User: The target is a bacterial addiction module toxin of the RelE/StbE family.

Target sequence: MKVRWLSRAADDLEYLYEYIAQDNPEAAASEAGKVLEAVKHLADYPASGRPGRVPGTRELVISRYIVAYRVKDGVVQILRVLHAARKWPESL

Starting nanobody, numbered sequentially along the chain: QLQLQESGPGLVKPSETLSLTCTVSGGSVSFHFFLWGWIRQPPGKGLEWIGHIDHEGNTKYNPSLENRVTISVDTSKNQFSLKLSSVTAADTAVYYCARIFAYDGDLTHRGQGTLVTVSS

Backbone model:
């Protein structure tokens, strides 16, 4: 199944990287890499995330981050990458 | 918010070089998980990939254009650019700059586009 990153999710990934990189650039690359690898596996295992807090979405937990995604029209759409302790938006 | 803005001449004479710049704001051309690319749409036709460049300056071009295309990145200005040499009327198109996700090659953002007309 194809995986597509929506623009907001790609922005979230850059924000995650830059936030960590202020203190530890090596850790920033490692954390972003973990998110990317986990999302890559959704191509083969689109139902591996848990049902999401927002109806119609699923969540994949990686380290301190949650990837919110949905399967629509045979495509895994990556919606957001959010810190697990952060207040969740009412809509994605 | 990420913004991509194309700039450059809208009219280019045949045999000359088409030159466009994409200015990136709200994000960085140096982030290694993205590629920065150019695509175009000739009038009444589909989208055609031109090429892309990564944060290290490594390029990949459409084989049909590669002899005439140069894409470059300027990290100090947060910009990347397109030069297409020896243009003809067939190069008339709307040109878009784009951010591409390096792992899968999909566009994550596309600029508004700019029309470039090749005419005498």

Model: The structures and binding effects described here may be plausible, but all are computed rather than measured.

User: What do the binder mutations F31L and F34L do together?

Model: In CDR1, F31 rests on the target's L13, E14 and Y17, and F34 on its A10 and E14. Predicted affinity decreases, and the candidate has no reliable pose. Leucine may fit this helix less well, though neither mutation is isolated.

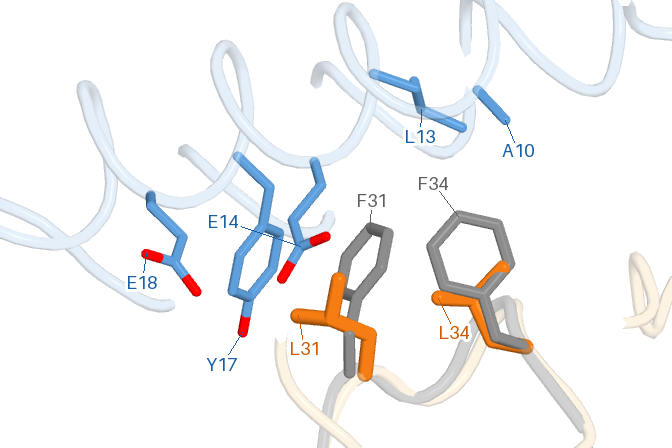
F31L and F34L laid onto the earlier pose, with old side chains gray, new ones orange, and target A10, L13, E14 and Y17 blue. These views use one predicted model apiece and draw its polar contacts as dashes; only those that persist from model to model count as bonds in the text.

User: What about D106G with T108V, in CDR3?

Model: D106 grazes target K2, V3 and R4, while T108 touches target A10 and makes a backbone hydrogen bond to S7. The pair comes out ahead in the prediction and becomes the template for further mutations. G106 has no stable contact, V108 brushes target W5, L6, S7 and A10, and binder F33 gains target L13. Glycine's flexibility may help the loop settle, but the credit cannot be divided.

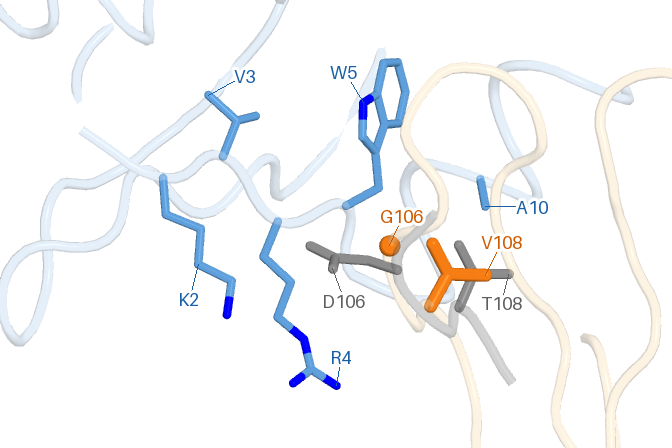
D106G and T108V near target K2, V3, R4, W5 and A10.

User: And R99P with V108W?

Model: R99 hydrogen-bonds to target S7 and forms a salt bridge with D11; V108 makes only light contact nearby. This candidate is predicted to destabilize the complex. Proline loses those polar links, W108 lies against target W5, L6 and S7, and the binder shifts, rearranging CDR1 around target E14. The new packing probably cannot repay the loss of arginine.

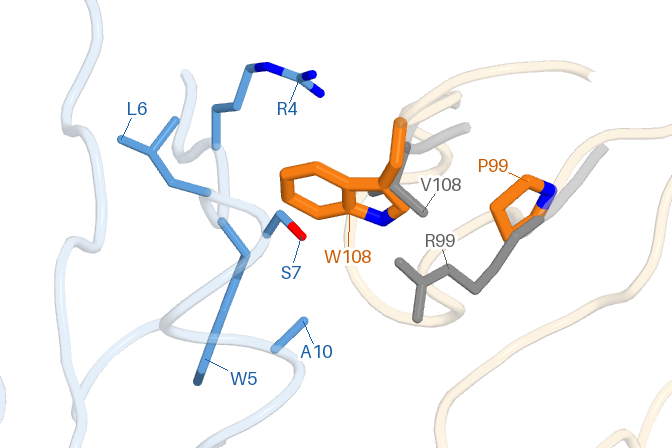
R99P and V108W by target W5, L6 and S7, with the old binder laid onto the new pose.

User: How does Y103W fare?

Model: In the template, Y103 leans on target K40. Tryptophan comes out behind in the prediction, although it reaches both L36 and K40 on the target. The contacts do not explain the loss.

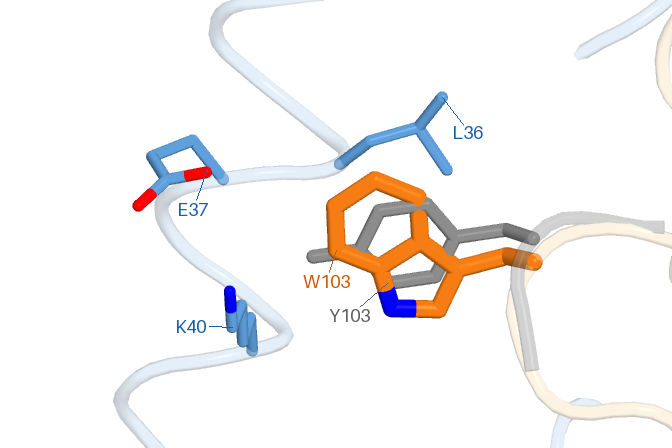
Y103W beside target L36, E37 and K40.

User: Suppose F101W is paired with L107W?

Model: F101 sits against the target's hydrophobic W5, L13 and L36, while L107 skims its R4 and W5. Predicted affinity decreases sharply, and no dependable pose emerges. Two bulky indoles may crowd CDR3.

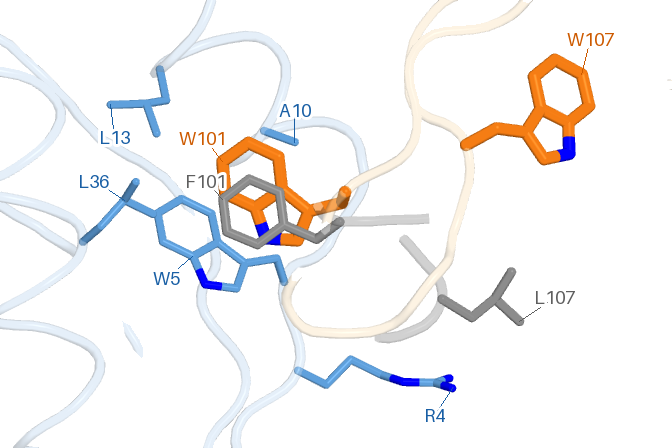
F101W and L107W with target R4, W5, L13 and L36.

User: What of F34M with F101Y?

Model: F34 covers target A10, and F101 occupies that hydrophobic patch. The candidate falls far behind in the prediction, with its placement uncertain. Burying a tyrosine hydroxyl could be costly, as could trading a rigid ring for flexible methionine.

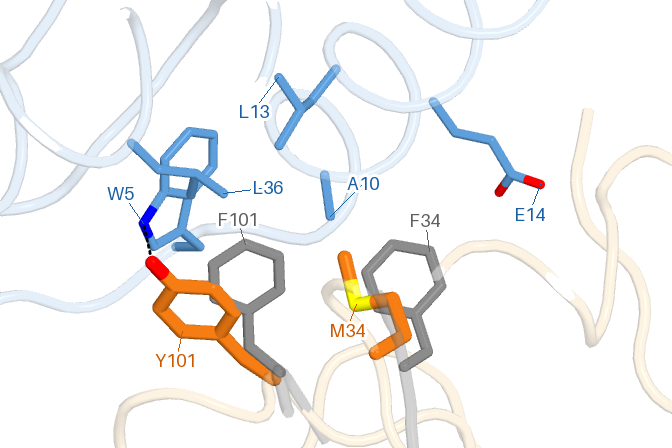
F34M and F101Y near target W5, A10, L13 and L36.

User: And G27P with F34Y?

Model: G27 just reaches target E14, and F34 lies on target A10. These mutations are predicted to destabilize the complex greatly, leaving no trustworthy pose. Proline might distort CDR1, or the added hydroxyl might fit poorly against the helix.

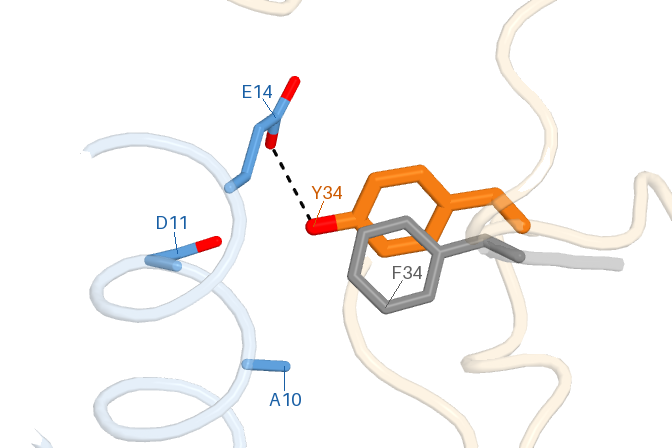
F34Y beside target A10, D11 and E14.

User: What happens with F34L and Y103F?

Model: F34 meets target A10, and Y103 target K40. Predicted affinity decreases steeply, and the binding mode is unresolved. Every candidate replacing F34 has lost ground, which suggests that its ring matters, although each carries a second mutation.

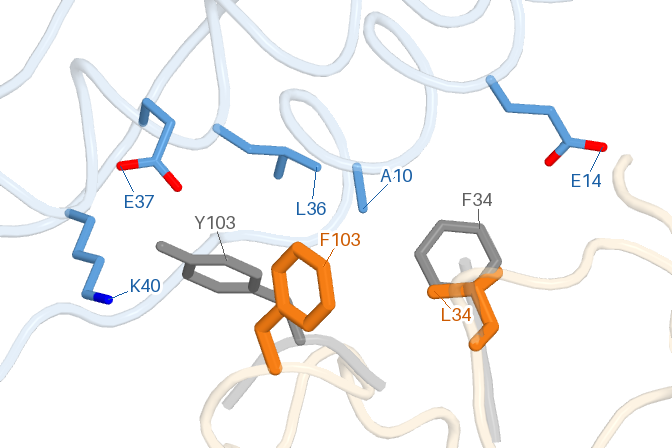
F34L and Y103F laid onto the earlier pose, near target A10, E14, L36 and K40.

User: What does V108A do alone?

Model: V108 lightly touches target W5, L6, S7 and A10. Alanine comes out far behind in the prediction, without a reliable pose. Such light contacts hardly explain this, but a branched side chain may support the loop's shape.

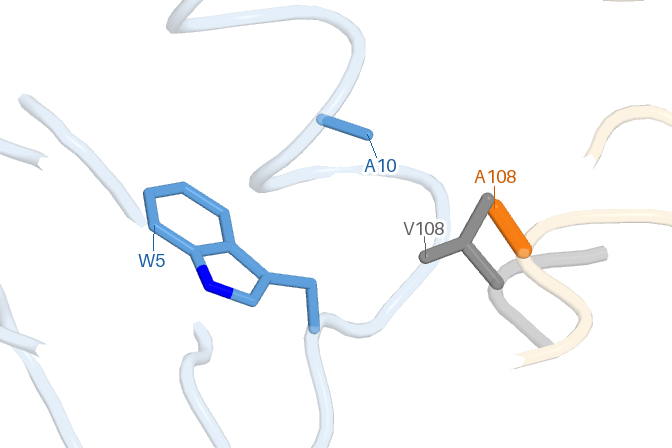
V108A next to target W5 and A10.

User: How about G27Y with F33M?

Model: G27 grazes target E14, while F33 spans the helical target residues L13, Y17, A32 and L36. The pair is predicted to destabilize the complex severely, and its pose is doubtful. Methionine may cover that surface poorly, or tyrosine may strain the loop where glycine lets it bend.

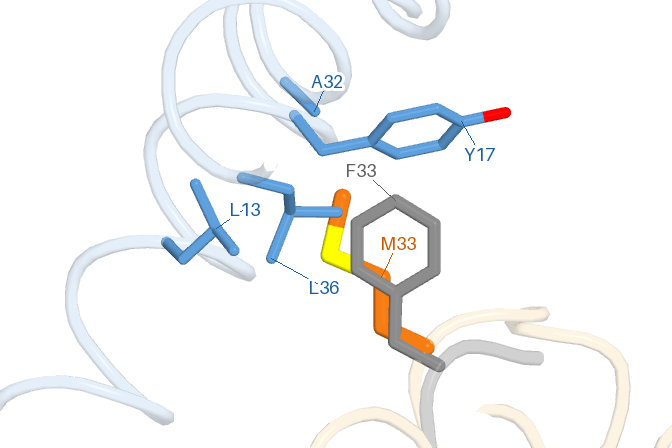
F33M among target L13, Y17, A32 and L36.

User: And R99D?

Model: R99 bonds to target S7 and pairs with D11. Predicted affinity decreases greatly, and the candidate cannot be placed with confidence. Aspartate is shorter and negative, so it probably loses the hydrogen bonds and repels target D11.

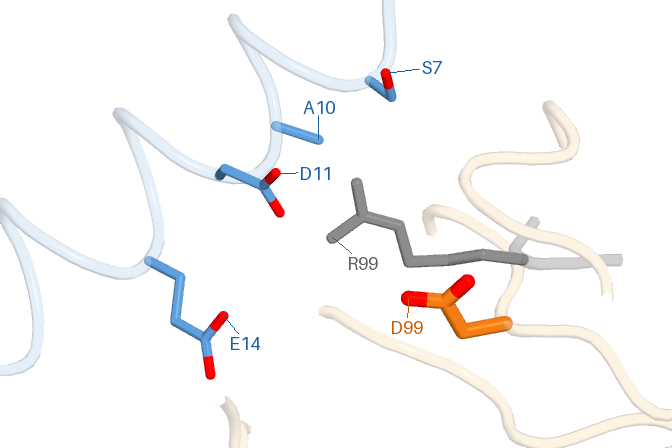
R99D near target S7, A10, D11 and E14.

User: What does F31S do?

Model: F31 lies against target E14 and Y17. Predicted affinity increases greatly, and this candidate becomes the template. S31 hydrogen-bonds to target E14, and binder D104 to the backbone of target W5. Binder F101 gains target A10, F33 trades target A32 and L36 for E14, and S28 loses its backbone bond to that glutamate. A small hydroxyl group probably suits the charged E14 better than a nonpolar ring does.

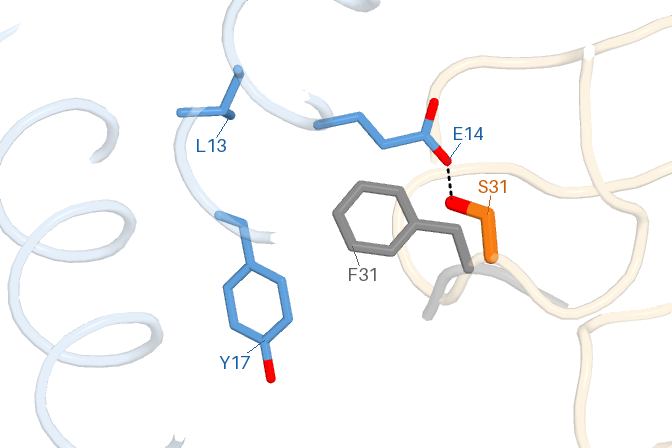
F31S beside target L13, E14 and Y17.

User: And F33W with G106R?

Model: F33 now rests on target L13, E14 and Y17, and G106 skims target R4. The candidate comes out far behind in the prediction, with no dependable pose. Tryptophan may be too large here, and arginine could repel target R4.

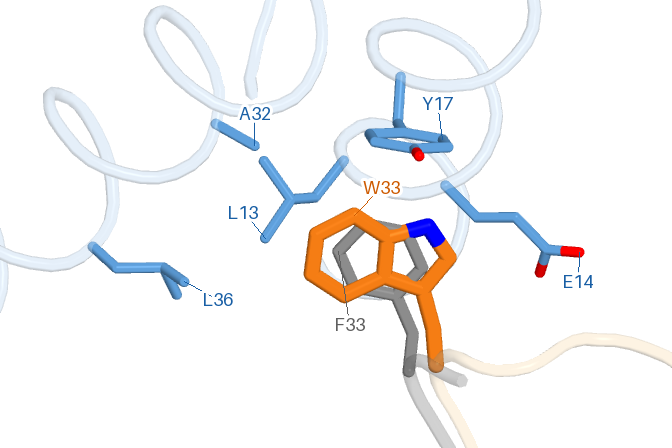
F33W with target L13, E14, Y17, A32 and L36.

User: What about S31R with F33A?

Model: S31 bonds to target E14, and F33 covers target L13, E14 and Y17. Predicted affinity decreases sharply, and the placement is uncertain. Arginine could in principle pair with the glutamate, but it may not fit, and alanine probably leaves the helix uncovered.

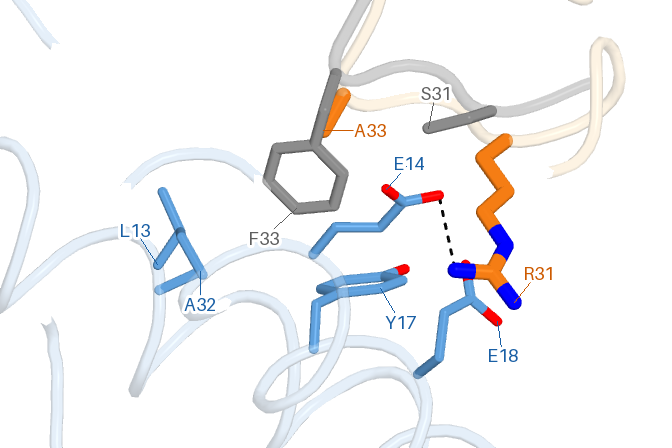
S31R and F33A near target L13, E14, Y17 and E18.

User: Suppose F101Y is combined with V108A?

Model: F101 contacts target W5, A10 and L13, and V108 sits on target S7. Together the mutations are predicted to destabilize the complex greatly, leaving the pose unresolved. Both appear in earlier losing candidates, consistent with a poorly tolerated hydroxyl and too little support for the loop.

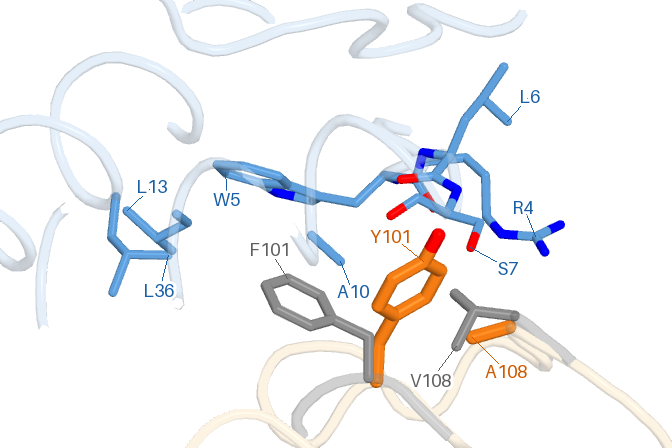
F101Y and V108A laid onto the earlier pose, near target W5, S7, A10 and L13.

User: How does L107Q fare?

Model: L107 makes a backbone hydrogen bond to target R4. Glutamine falls far behind in the prediction. Q107 lies against target S7 instead, binder V108 loses its contact there, and F33 regains target A32. The polar side chain may pull CDR3 out of position along the target's strand.

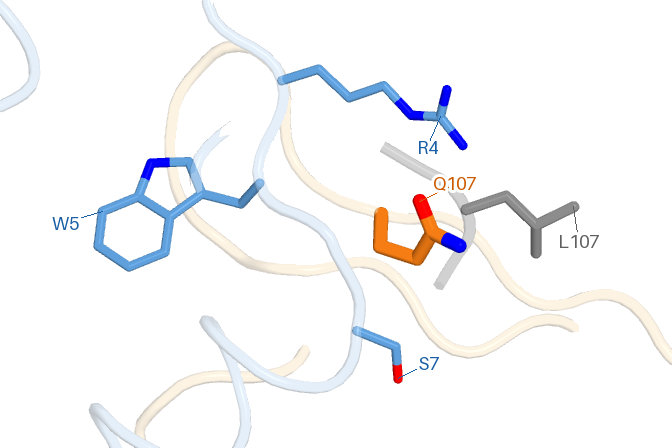
L107Q by target R4, W5 and S7.

User: And H32I with V108T?

Model: H32 leans on target Y17, and V108 on target S7. Predicted affinity increases, so both mutations enter the template, returning position 108 to its starting threonine. I32 and T108 keep those same partners, and binder F33 picks up target A32. Isoleucine may fit the tyrosine ring better, and threonine offers a branched, polar neighbor for serine, but neither is tested alone.

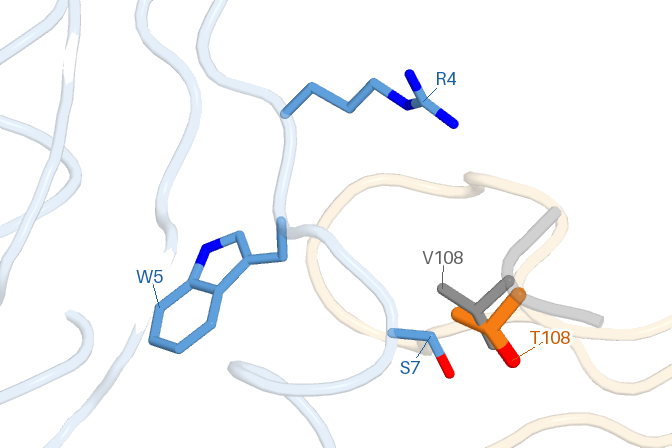
V108T near target R4, W5 and S7.

User: What happens with L107I?

Model: In this template, L107 has no lasting contact with the target. Predicted affinity is essentially unchanged, and leucine stays. Isoleucine finds no regular partner either, and probably serves the loop in much the same way.

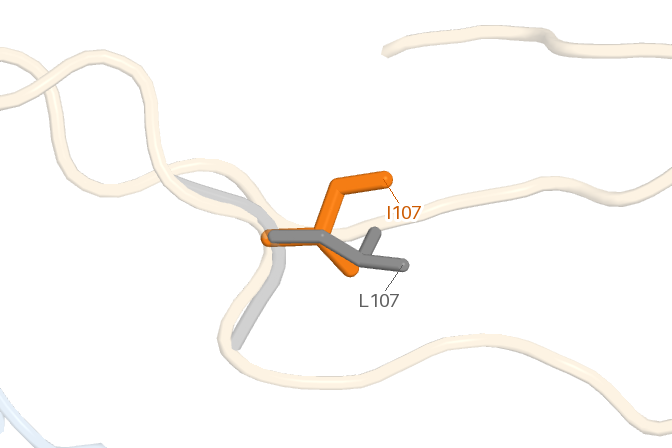
L107I, with no target residue close enough to draw.

User: And E56S?

Model: E56, in CDR2, makes no consistent target contact. The candidate comes out about level in the prediction, so the template stands. Serine also has no stable partner, suggesting that this position contributes little.

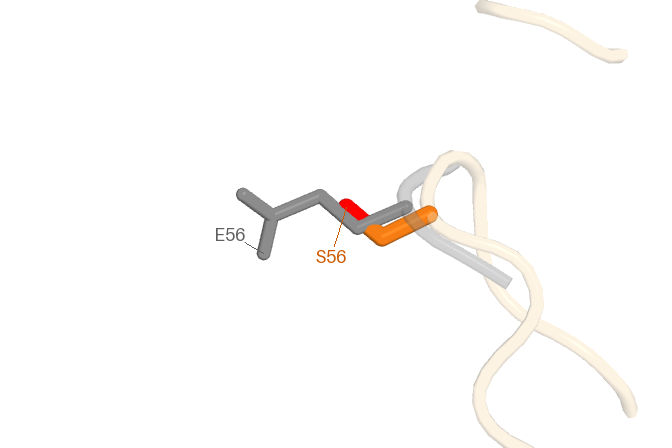
E56S, with no target residue near enough to show.

User: Which design is best overall, and what does this target want from a binder?

Model: The current template, carrying F31S, H32I and D106G, comes out far ahead of the start in the prediction, with a confidently modelled interface.

Final sequence: QLQLQESGPGLVKPSETLSLTCTVSGGSVSSIFFLWGWIRQPPGKGLEWIGHIDHEGNTKYNPSLENRVTISVDTSKNQFSLKLSSVTAADTAVYYCARIFAYDGGLTHRGQGTLVTVSS

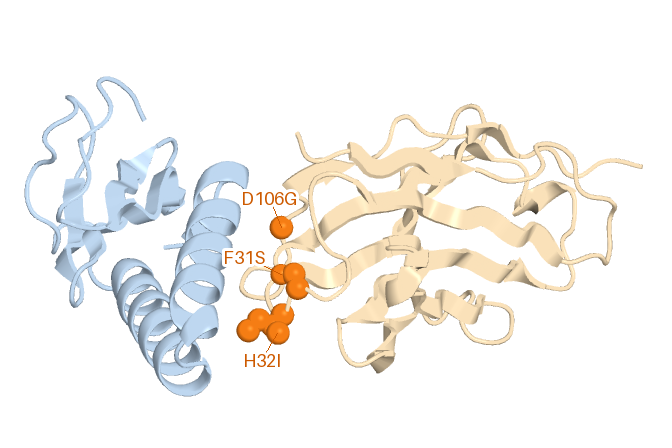
The whole final complex, with the target pale blue, the binder pale orange and side chains that differ from the start as orange spheres.

The predictions favor phenylalanine at binder positions 33, 34 and 101. F33 covers target L13, E14, Y17 and A32, F34 covers A10 and E14, and F101 covers W5, A10 and L13. Every candidate replacing one of these rings falls behind, though always alongside another mutation.

Around that core, they favor matched polar partners: binder R99 for target S7 and D11, a small hydrogen-bonding S31 for target E14, and D104 for the backbone of target W5. Binder I32 on target Y17, Y103 on target L36, and a branched threonine or valine at 108 by target S7 complete the interface.

They argue against an acid at binder position 99, tryptophan at 103, glutamine at 107 and alanine at 108. Extra bulk brings no predicted benefit in these candidates, even where it adds contacts.